Side-chain swaps in a nanobody designed against a Winogradskyella EthD domain-containing protein

The target is an EthD domain-containing protein from Winogradskyella. The site is a largely helical surface, bordered by strands, that mixes acidic side chains with small and nonpolar ones.

Target sequence: MFKISVLYNNPENPSAFDAYYKEKHMPLVNQIEGLLNFELTRISSGPGGSPTDYYLLAELYFRDEEQMHESMGSPEGQATVDDLANFASAGVQIMVGKTVEW

Starting nanobody sequence: QVQLVESGGGLVQAGGTLKLSCAASGSFDSIGNVAWYRQAPGKQRELVASILEGLSDYYADSVKGRFTISKDNAENTLYLRMNSLKPEDTAVYYCKARAILRGKGDFYWGQGTQVTVSS

This is the structural model for those sequences.
């Protein structure tokens, strides 16, 4: 499978970020055809409870690279990307990978 | 509105080269994500190559190493350079592009250009 990982920096207003994500952003993600799975992880700390620069990890799963490009190149996929400017002004890191089965 | 017009198709012998162009015109500030699709007779339209912001460029396995997608932001034109053409590349080729106007984007399709590769 191919995966897009979206790692969000700590927002200035975590409550506003969460509310927007849940109420506005997630509905857009749910409209993406060809998305096999969507996982969200709240990041609260580094090792031993240490501070971290990151707040949320979103992971989008696709069958293969072709499906990823079809899905993200669709109007629904683009709507999710465009929406980042509405709530993720503190920044994001986007990583693309292929899942391995070792 | 936005119009995409493909050009550069035609008849070519196997092993030949073609360069397809797709010129965008109309009301927009910029062209974003772009792709080339093709449809052979009796087959479904398939993604050939794409440039999506934030992702590596995509090529279908059947064209990797032979085709190159590119975009000229100054001319609002996207290209598909096709080398080492094979009869199985025969299809109508369509460009697809996102045109952005005042922060809003819509997708547009060209009318298609025929590529025919003779053996």
């Amino acid at each position: 499978m191919f995966k897009i990982s979206v790692l969000y920096n700590n927002p200035e207003n975590p409550s506003a970020f969460d509310a927007y994500y849940k109420e506005k952003h997630m509905p857009l993600v749910n409209q993406i055809e060809g998305l096999l799975n969507f996982e969200l992880t709240r990041i609260s700390s580094g090792p031993g409870g240490s501070p971290t620069d990151y707040y949320l990890l979103a992971e989008l799963y696709f069958r293969d690279e072709e499906q990823m490009h079809e899905s993200m190149g669709s109007p629904e996929g683009q709507a999710t990307v465009d929406d980042l400017a509405n709530f993720a002004s503190a920044g994001v890191q986007i990583m693309v990978g292929k899942t391995v089965e070792w | 509105q936005v119009q995409l017009v493909e050009s550069g198709g035609g008849l070519v012998q196997a092993g030949g080269t073609l360069k397809l162009s797709c010129a965008a015109s109309g009301s927009f500030d910029s062209i974003g994500n772009v792709a080339w699709y093709r449809q052979a007779p009796g087959k479904q339209r398939e993604l050939v190559a794409s440039i999506l912001e934030g992702l590596s460029d995509y090529y279908a396995d059947s064209v990797k190493g032979r085709f190159t997608i590119s975009k000229d932001n100054a001319e609002n034109t996207l290209y598909l350079r096709m080398n080492s053409l094979k009869p199985e590349d025969t299809a109508v080729y369509y460009c697809k592009a996102r045109a952005i106007l005042r922060g809003k984007g819509d997708f547009y399709w060209g009318q298609g250009t025929q590529v025919t590769v003779s053996s």

All structures and binding outcomes here are computed predictions, with no experiment behind them. Numbering is sequential along each chain and follows no antibody scheme. Each mutant is made from, and compared with, the best design so far, called the baseline.

In the starting model, the binder's CDR2 gathers around target His69, while framework residues Tyr37 and Leu47 meet target Glu70. CDR1 reaches target Gln78, and CDR3 contacts the target between Gly73 and Asp82.

When L55N and Y58G are introduced into CDR2, predicted binding is greatly weakened. In the baseline, binder Leu55 rests against target His69, and binder Tyr58 lies over target Glu65, Glu66 and His69. The mutant cannot be placed reliably. A polar amide and a glycine probably leave this helix poorly covered, though their shares of the loss are unknown.

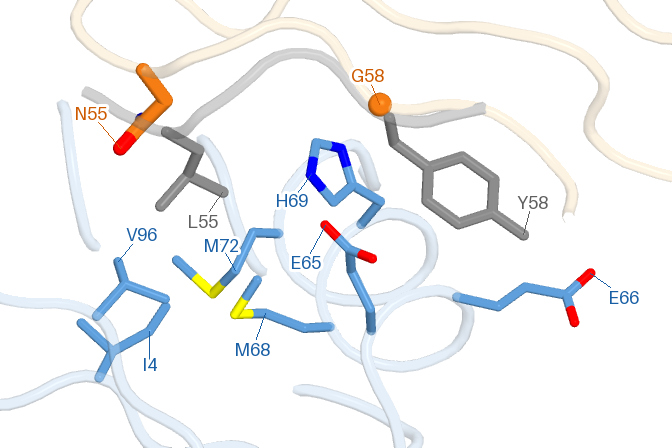
L55N and Y58G laid onto the baseline pose, with old side chains in gray, new ones in orange and target residues, including Glu65, Glu66 and His69, in blue. Each close-up shows one of several predicted models, with close polar atoms joined by dashes; the text goes by what most predictions agree on, which may be fewer bonds.

The mutant carrying S50T in CDR2 and F107L in CDR3 is expected to lose much of its affinity. Binder Ser50 normally hydrogen-bonds to target His69, while the Phe107 ring spans target Gly73, Ser74, Pro75 and Gln78. No dependable complex emerges. Threonine's extra methyl may crowd the histidine, or leucine may cover too little of the stretch beneath the ring.

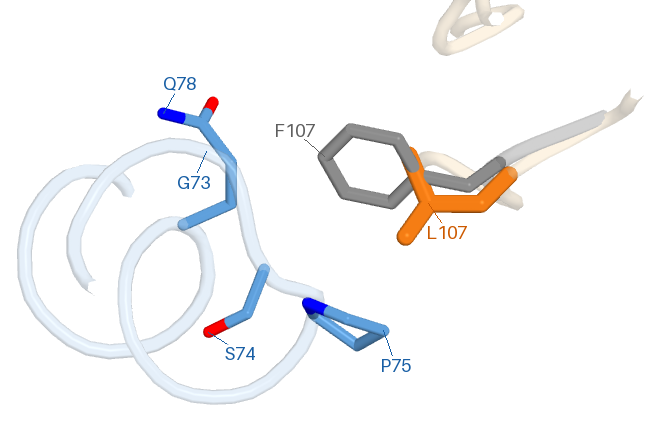
F107L laid onto the baseline pose beside target Gly73, Ser74, Pro75 and Gln78.

Mutant L52D, in CDR2, is modelled as a severely compromised binder. Binder Leu52 nestles against target His69, Met72 and Gly73, whereas the aspartate's contacts are uncertain. Burying a carboxylate there would cost it its water, and the acidic site may also repel it.

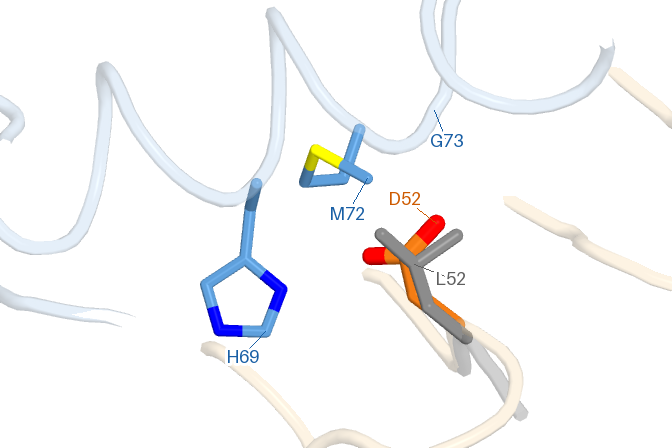
L52D with target His69, Met72 and Gly73.

The predicted effect of Y58N is a large drop in target engagement. Asparagine is too short to reproduce the broad contact of the binder's tyrosine with target Glu65, Glu66 and His69, which plausibly explains why the mutant has no well-defined binding mode.

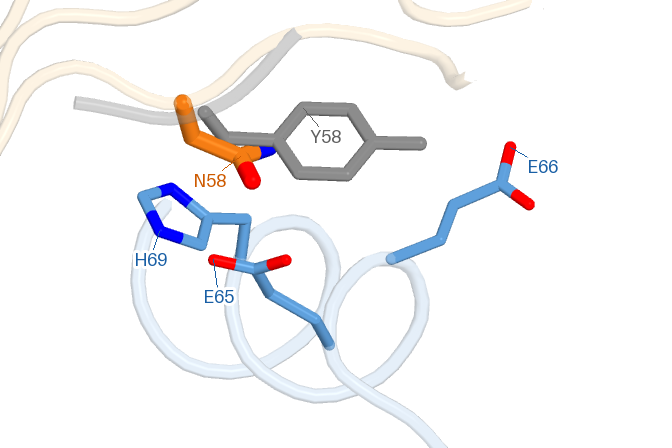
Y58N laid onto the baseline pose beside target Glu65, Glu66 and His69.

When S50H and Y58R are introduced, computed binding falls sharply. Both original binder residues touch target His69, and the new side chains cannot be located with confidence. Histidine may be too bulky for the serine's place, and any attraction between arginine and the target's glutamates does not rescue the pair.

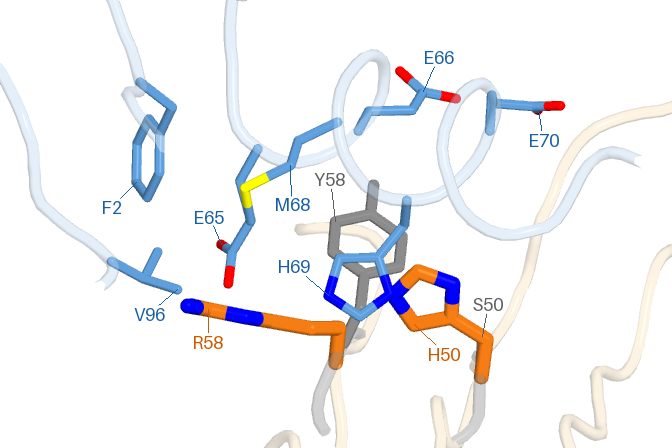
S50H and Y58R laid onto the baseline pose near target Glu65, Glu66, His69 and Glu70.

The CDR3 mutant with K96Q and R98Y is predicted to lose substantial affinity. In the baseline, binder Lys96 hydrogen-bonds to the backbone of target Gly73, and binder Arg98 lies along target Gln78 and forms a salt bridge with Asp82. The mutant's arrangement is unresolved, but removing two positive charges opposite an acidic surface is a likely cost.

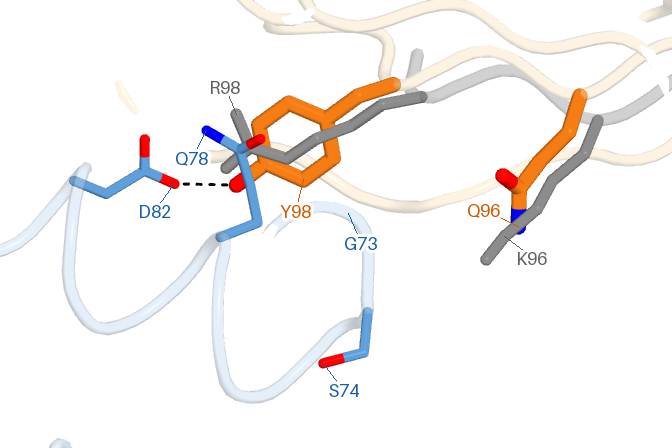
K96Q and R98Y with target Gly73, Ser74, Gln78 and Asp82.

The mutant combining L52S and Y58F behaves in the model as a far poorer binder. Its contacts are uncertain. Serine lacks the nonpolar bulk that binder Leu52 sets against target His69, Met72 and Gly73, while phenylalanine keeps the ring of binder Tyr58 without its hydroxyl. L52S is the more drastic change, but the pair does not reveal whether the hydroxyl is dispensable.

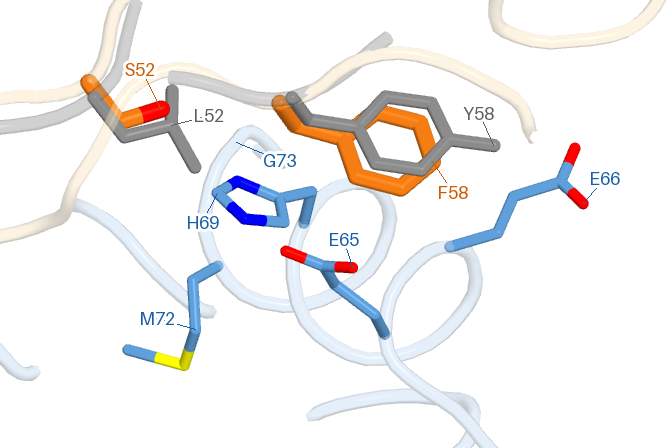
L52S and Y58F with target Glu65, Glu66, His69, Met72 and Gly73.

The computed effect of S50G with R98N is greatly reduced engagement. Glycine has no hydroxyl to offer target His69, and asparagine has neither the charge nor the reach of the arginine that pairs with target Asp82. Either loss could account for the lack of a convincing complex.

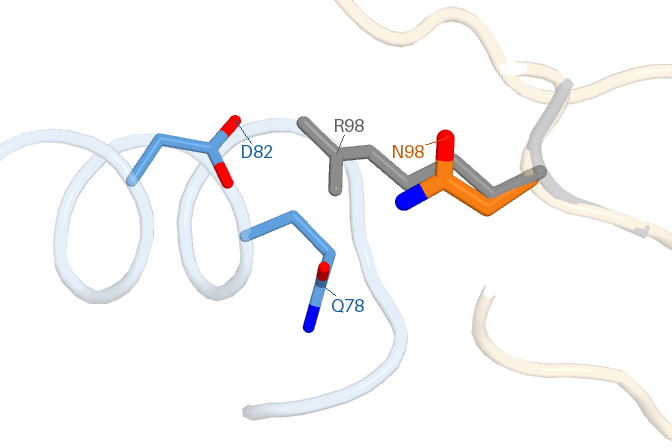
R98N laid onto the baseline pose beside target Gln78 and Asp82.

When N33L in CDR1 and F107Y in CDR3 are introduced, predicted binding is much weaker. Binder Asn33 hydrogen-bonds to target Gln78, which binder Phe107 also touches. The mutant has no trustworthy placement, so crowding by leucine and an awkwardly buried tyrosine hydroxyl are only possibilities.

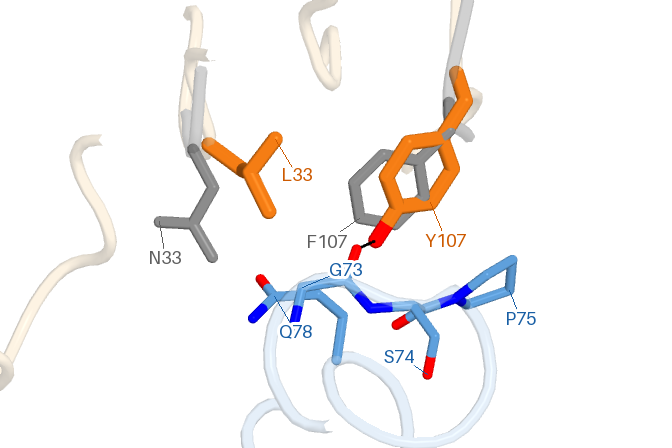
N33L and F107Y with target Gly73, Ser74, Pro75 and Gln78.

The mutant with Y58N and R98V is expected to suffer a large loss of affinity. It gives up both the ring over target Glu65, Glu66 and His69 and the charge facing target Asp82, and no reliable contacts replace them. Since Y58N is damaging alone, little can be concluded about the valine.

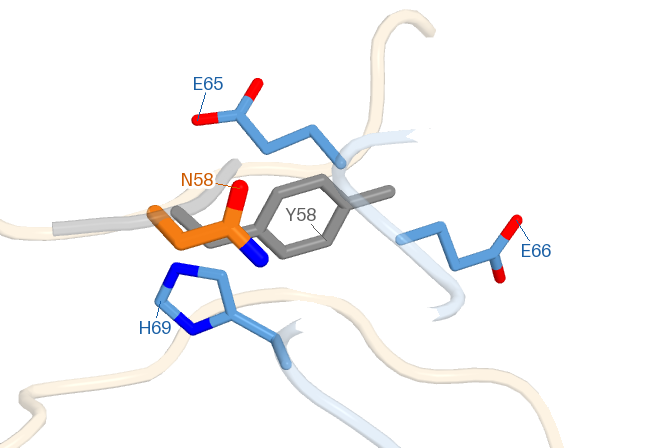
Y58N laid onto the baseline pose near target Glu65, Glu66 and His69.

Mutant L52F is modelled as a badly compromised binder. The swap keeps a nonpolar side chain where leucine met target His69, Met72 and Gly73, yet yields no clear binding mode. Taken with L52D, this suggests that binder position 52 depends on size and shape as well as hydrophobicity.

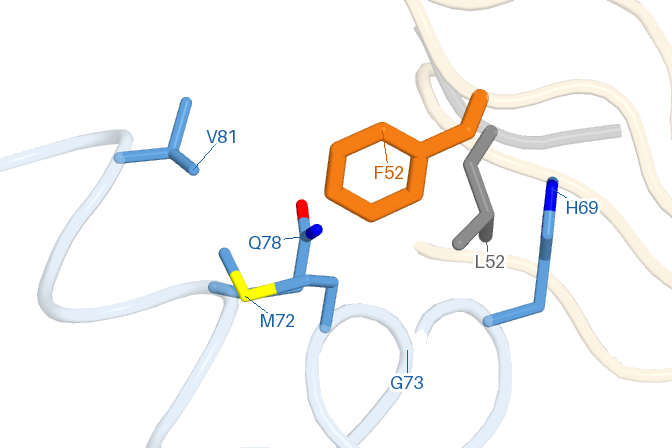
L52F with target His69, Met72, Gly73, Gln78 and Val81.

The predicted effect of G32S in CDR1 with S56P in CDR2 is improved engagement, and this mutant becomes the baseline. Binder position 32 has no consistent target contact before or after. Binder Pro56 keeps the serine's backbone hydrogen bond to target His69 and adds contact with target Val96 on a strand, while binder Leu55 gains target Met72. Proline may supply nonpolar surface and stiffen the loop, although neither swap is tested alone.

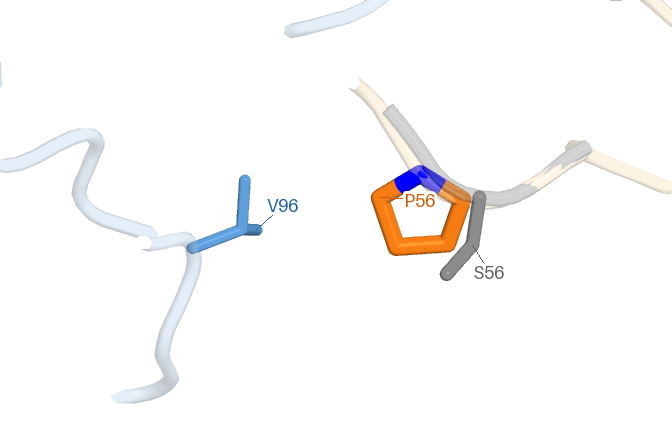
S56P with target Val96.

When Y58R is introduced into this baseline, predicted binding is severely weakened. Arginine might seem a good partner for target Glu65 and Glu66, but the mutant settles into no dependable arrangement. The tyrosine's flat contact with those residues and target His69 apparently matters more than complementary charge.

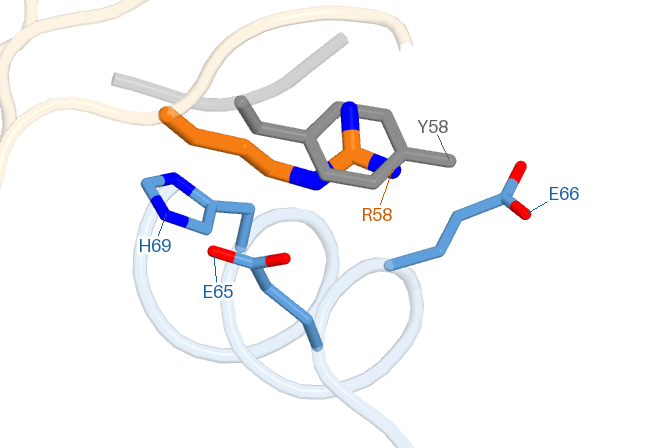
Y58R with target Glu65, Glu66 and His69.

The N33A mutant is expected to gain a great deal of affinity, and the swap is carried forward. Binder Ala33 touches target Gln78 where asparagine hydrogen-bonded to it, and binder Leu47 gains contact with target Glu66. A smaller side chain may let the surfaces seat better, outweighing the lost hydrogen bond. That would fit the poor result with the larger Leu33, though F107Y accompanied that swap.

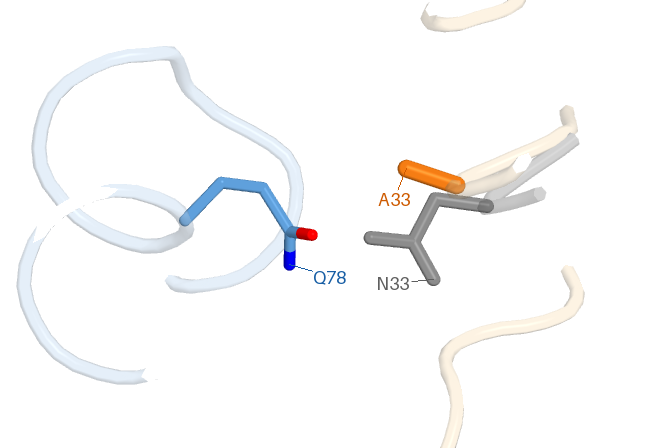
N33A with target Gln78.

The CDR2 mutant with E53P and G54L behaves in the model as an improved binder and becomes the baseline. Binder Glu53 has no persistent target contact, and Pro53 only grazes target Gln78. Where binder Gly54 just brushes target Ile94, Leu54 sits against both Val81 and Ile94. Binder Leu47 trades target Glu66 for His69, binder Leu55 regains contact with that histidine, and binder Arg98 loses a hydrogen bond it made to target Gln78 in the preceding baseline. The gain could reflect nonpolar burial, a stiffer loop or removal of a negative charge, and cannot be assigned to either swap.

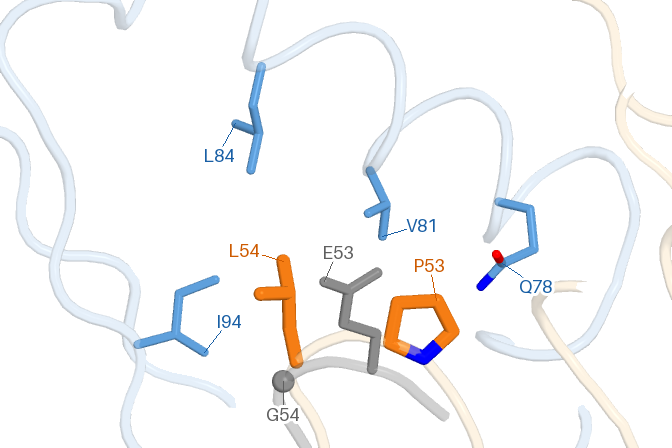
E53P and G54L with target Gln78, Val81, Leu84 and Ile94.

The computed effect of L52N with R98I is a steep fall in engagement. Binder Asn52 hydrogen-bonds to the backbone of target Met72 in place of leucine's broader packing. Binder Ile98 lies against target Gly73, Ser74 and Pro75, giving up arginine's contact with Gln78 and salt bridge with Asp82. Elsewhere, binder Ser32 gains a hydrogen bond to target Gln78, binder Leu55 reaches target Met68, and binder Leu47 shifts from target His69 to Glu66, while binder Tyr37 loses its hold on target Glu70. The new contacts seem not to repay those lost.

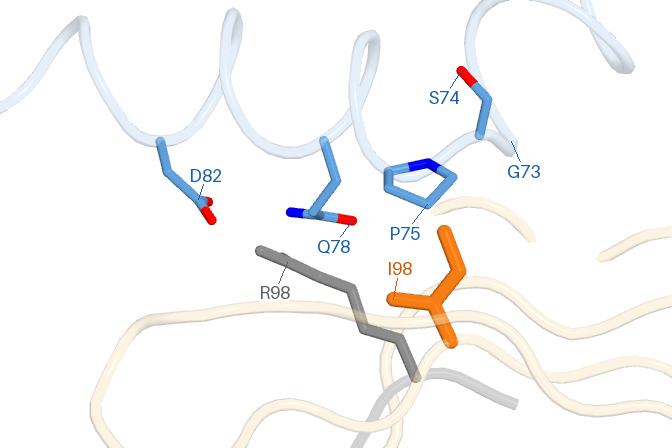
R98I with target Gly73, Ser74, Pro75, Gln78 and Asp82.

When L52I and Y58Q are introduced, predicted binding is greatly weakened. Both original binder residues lean on target His69, and the mutant's contacts cannot be assigned. Isoleucine branches closer to the backbone than leucine and glutamine lacks a ring, so either could spoil the fit.

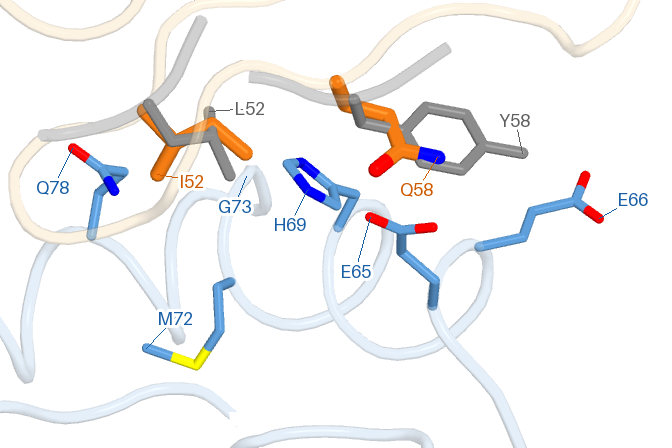
L52I and Y58Q with target Glu65, Glu66, His69, Met72, Gly73 and Gln78.

The best design overall carries G32S, N33A, E53P, G54L and S56P. Its interface is modelled with confidence, and its predicted binding is far better than that of the starting nanobody.

Final sequence: QVQLVESGGGLVQAGGTLKLSCAASGSFDSISAVAWYRQAPGKQRELVASILPLLPDYYADSVKGRFTISKDNAENTLYLRMNSLKPEDTAVYYCKARAILRGKGDFYWGQGTQVTVSS

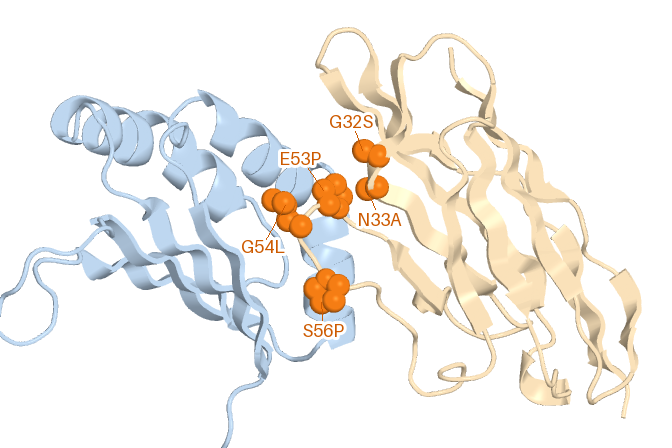
The whole final complex, with the target in pale blue, the binder in pale orange and side chains that differ from the start as orange spheres.

The predictions favor a binder that surrounds target His69 with leucine at position 52 and tyrosine at 58, supported by the small hydroxyl of Ser50. They favor alanine at binder position 33, opposite target Gln78, and a nonpolar CDR2 tip, where Leu54 meets target Val81 and Ile94, Leu55 meets target Ile4, His69 and Met72, and Pro56 meets target Val96. In CDR3, the favored design keeps Lys96 at the backbone of target Gly73, Arg98 at target Asp82 and the Phe107 ring over target Pro75 and its neighbors. Ser50, the tip and these CDR3 residues are tested only in paired swaps, so their individual weights are uncertain. The framework contributes untested contacts, from Tyr37 and Leu47 to target Glu70 and from Lys64 in a salt bridge with target Glu65. The predictions argue against charge or an aromatic ring at binder position 52 and against losing the ring at 58, even for a complementary charge, and they more tentatively discourage removing positive charge from CDR3.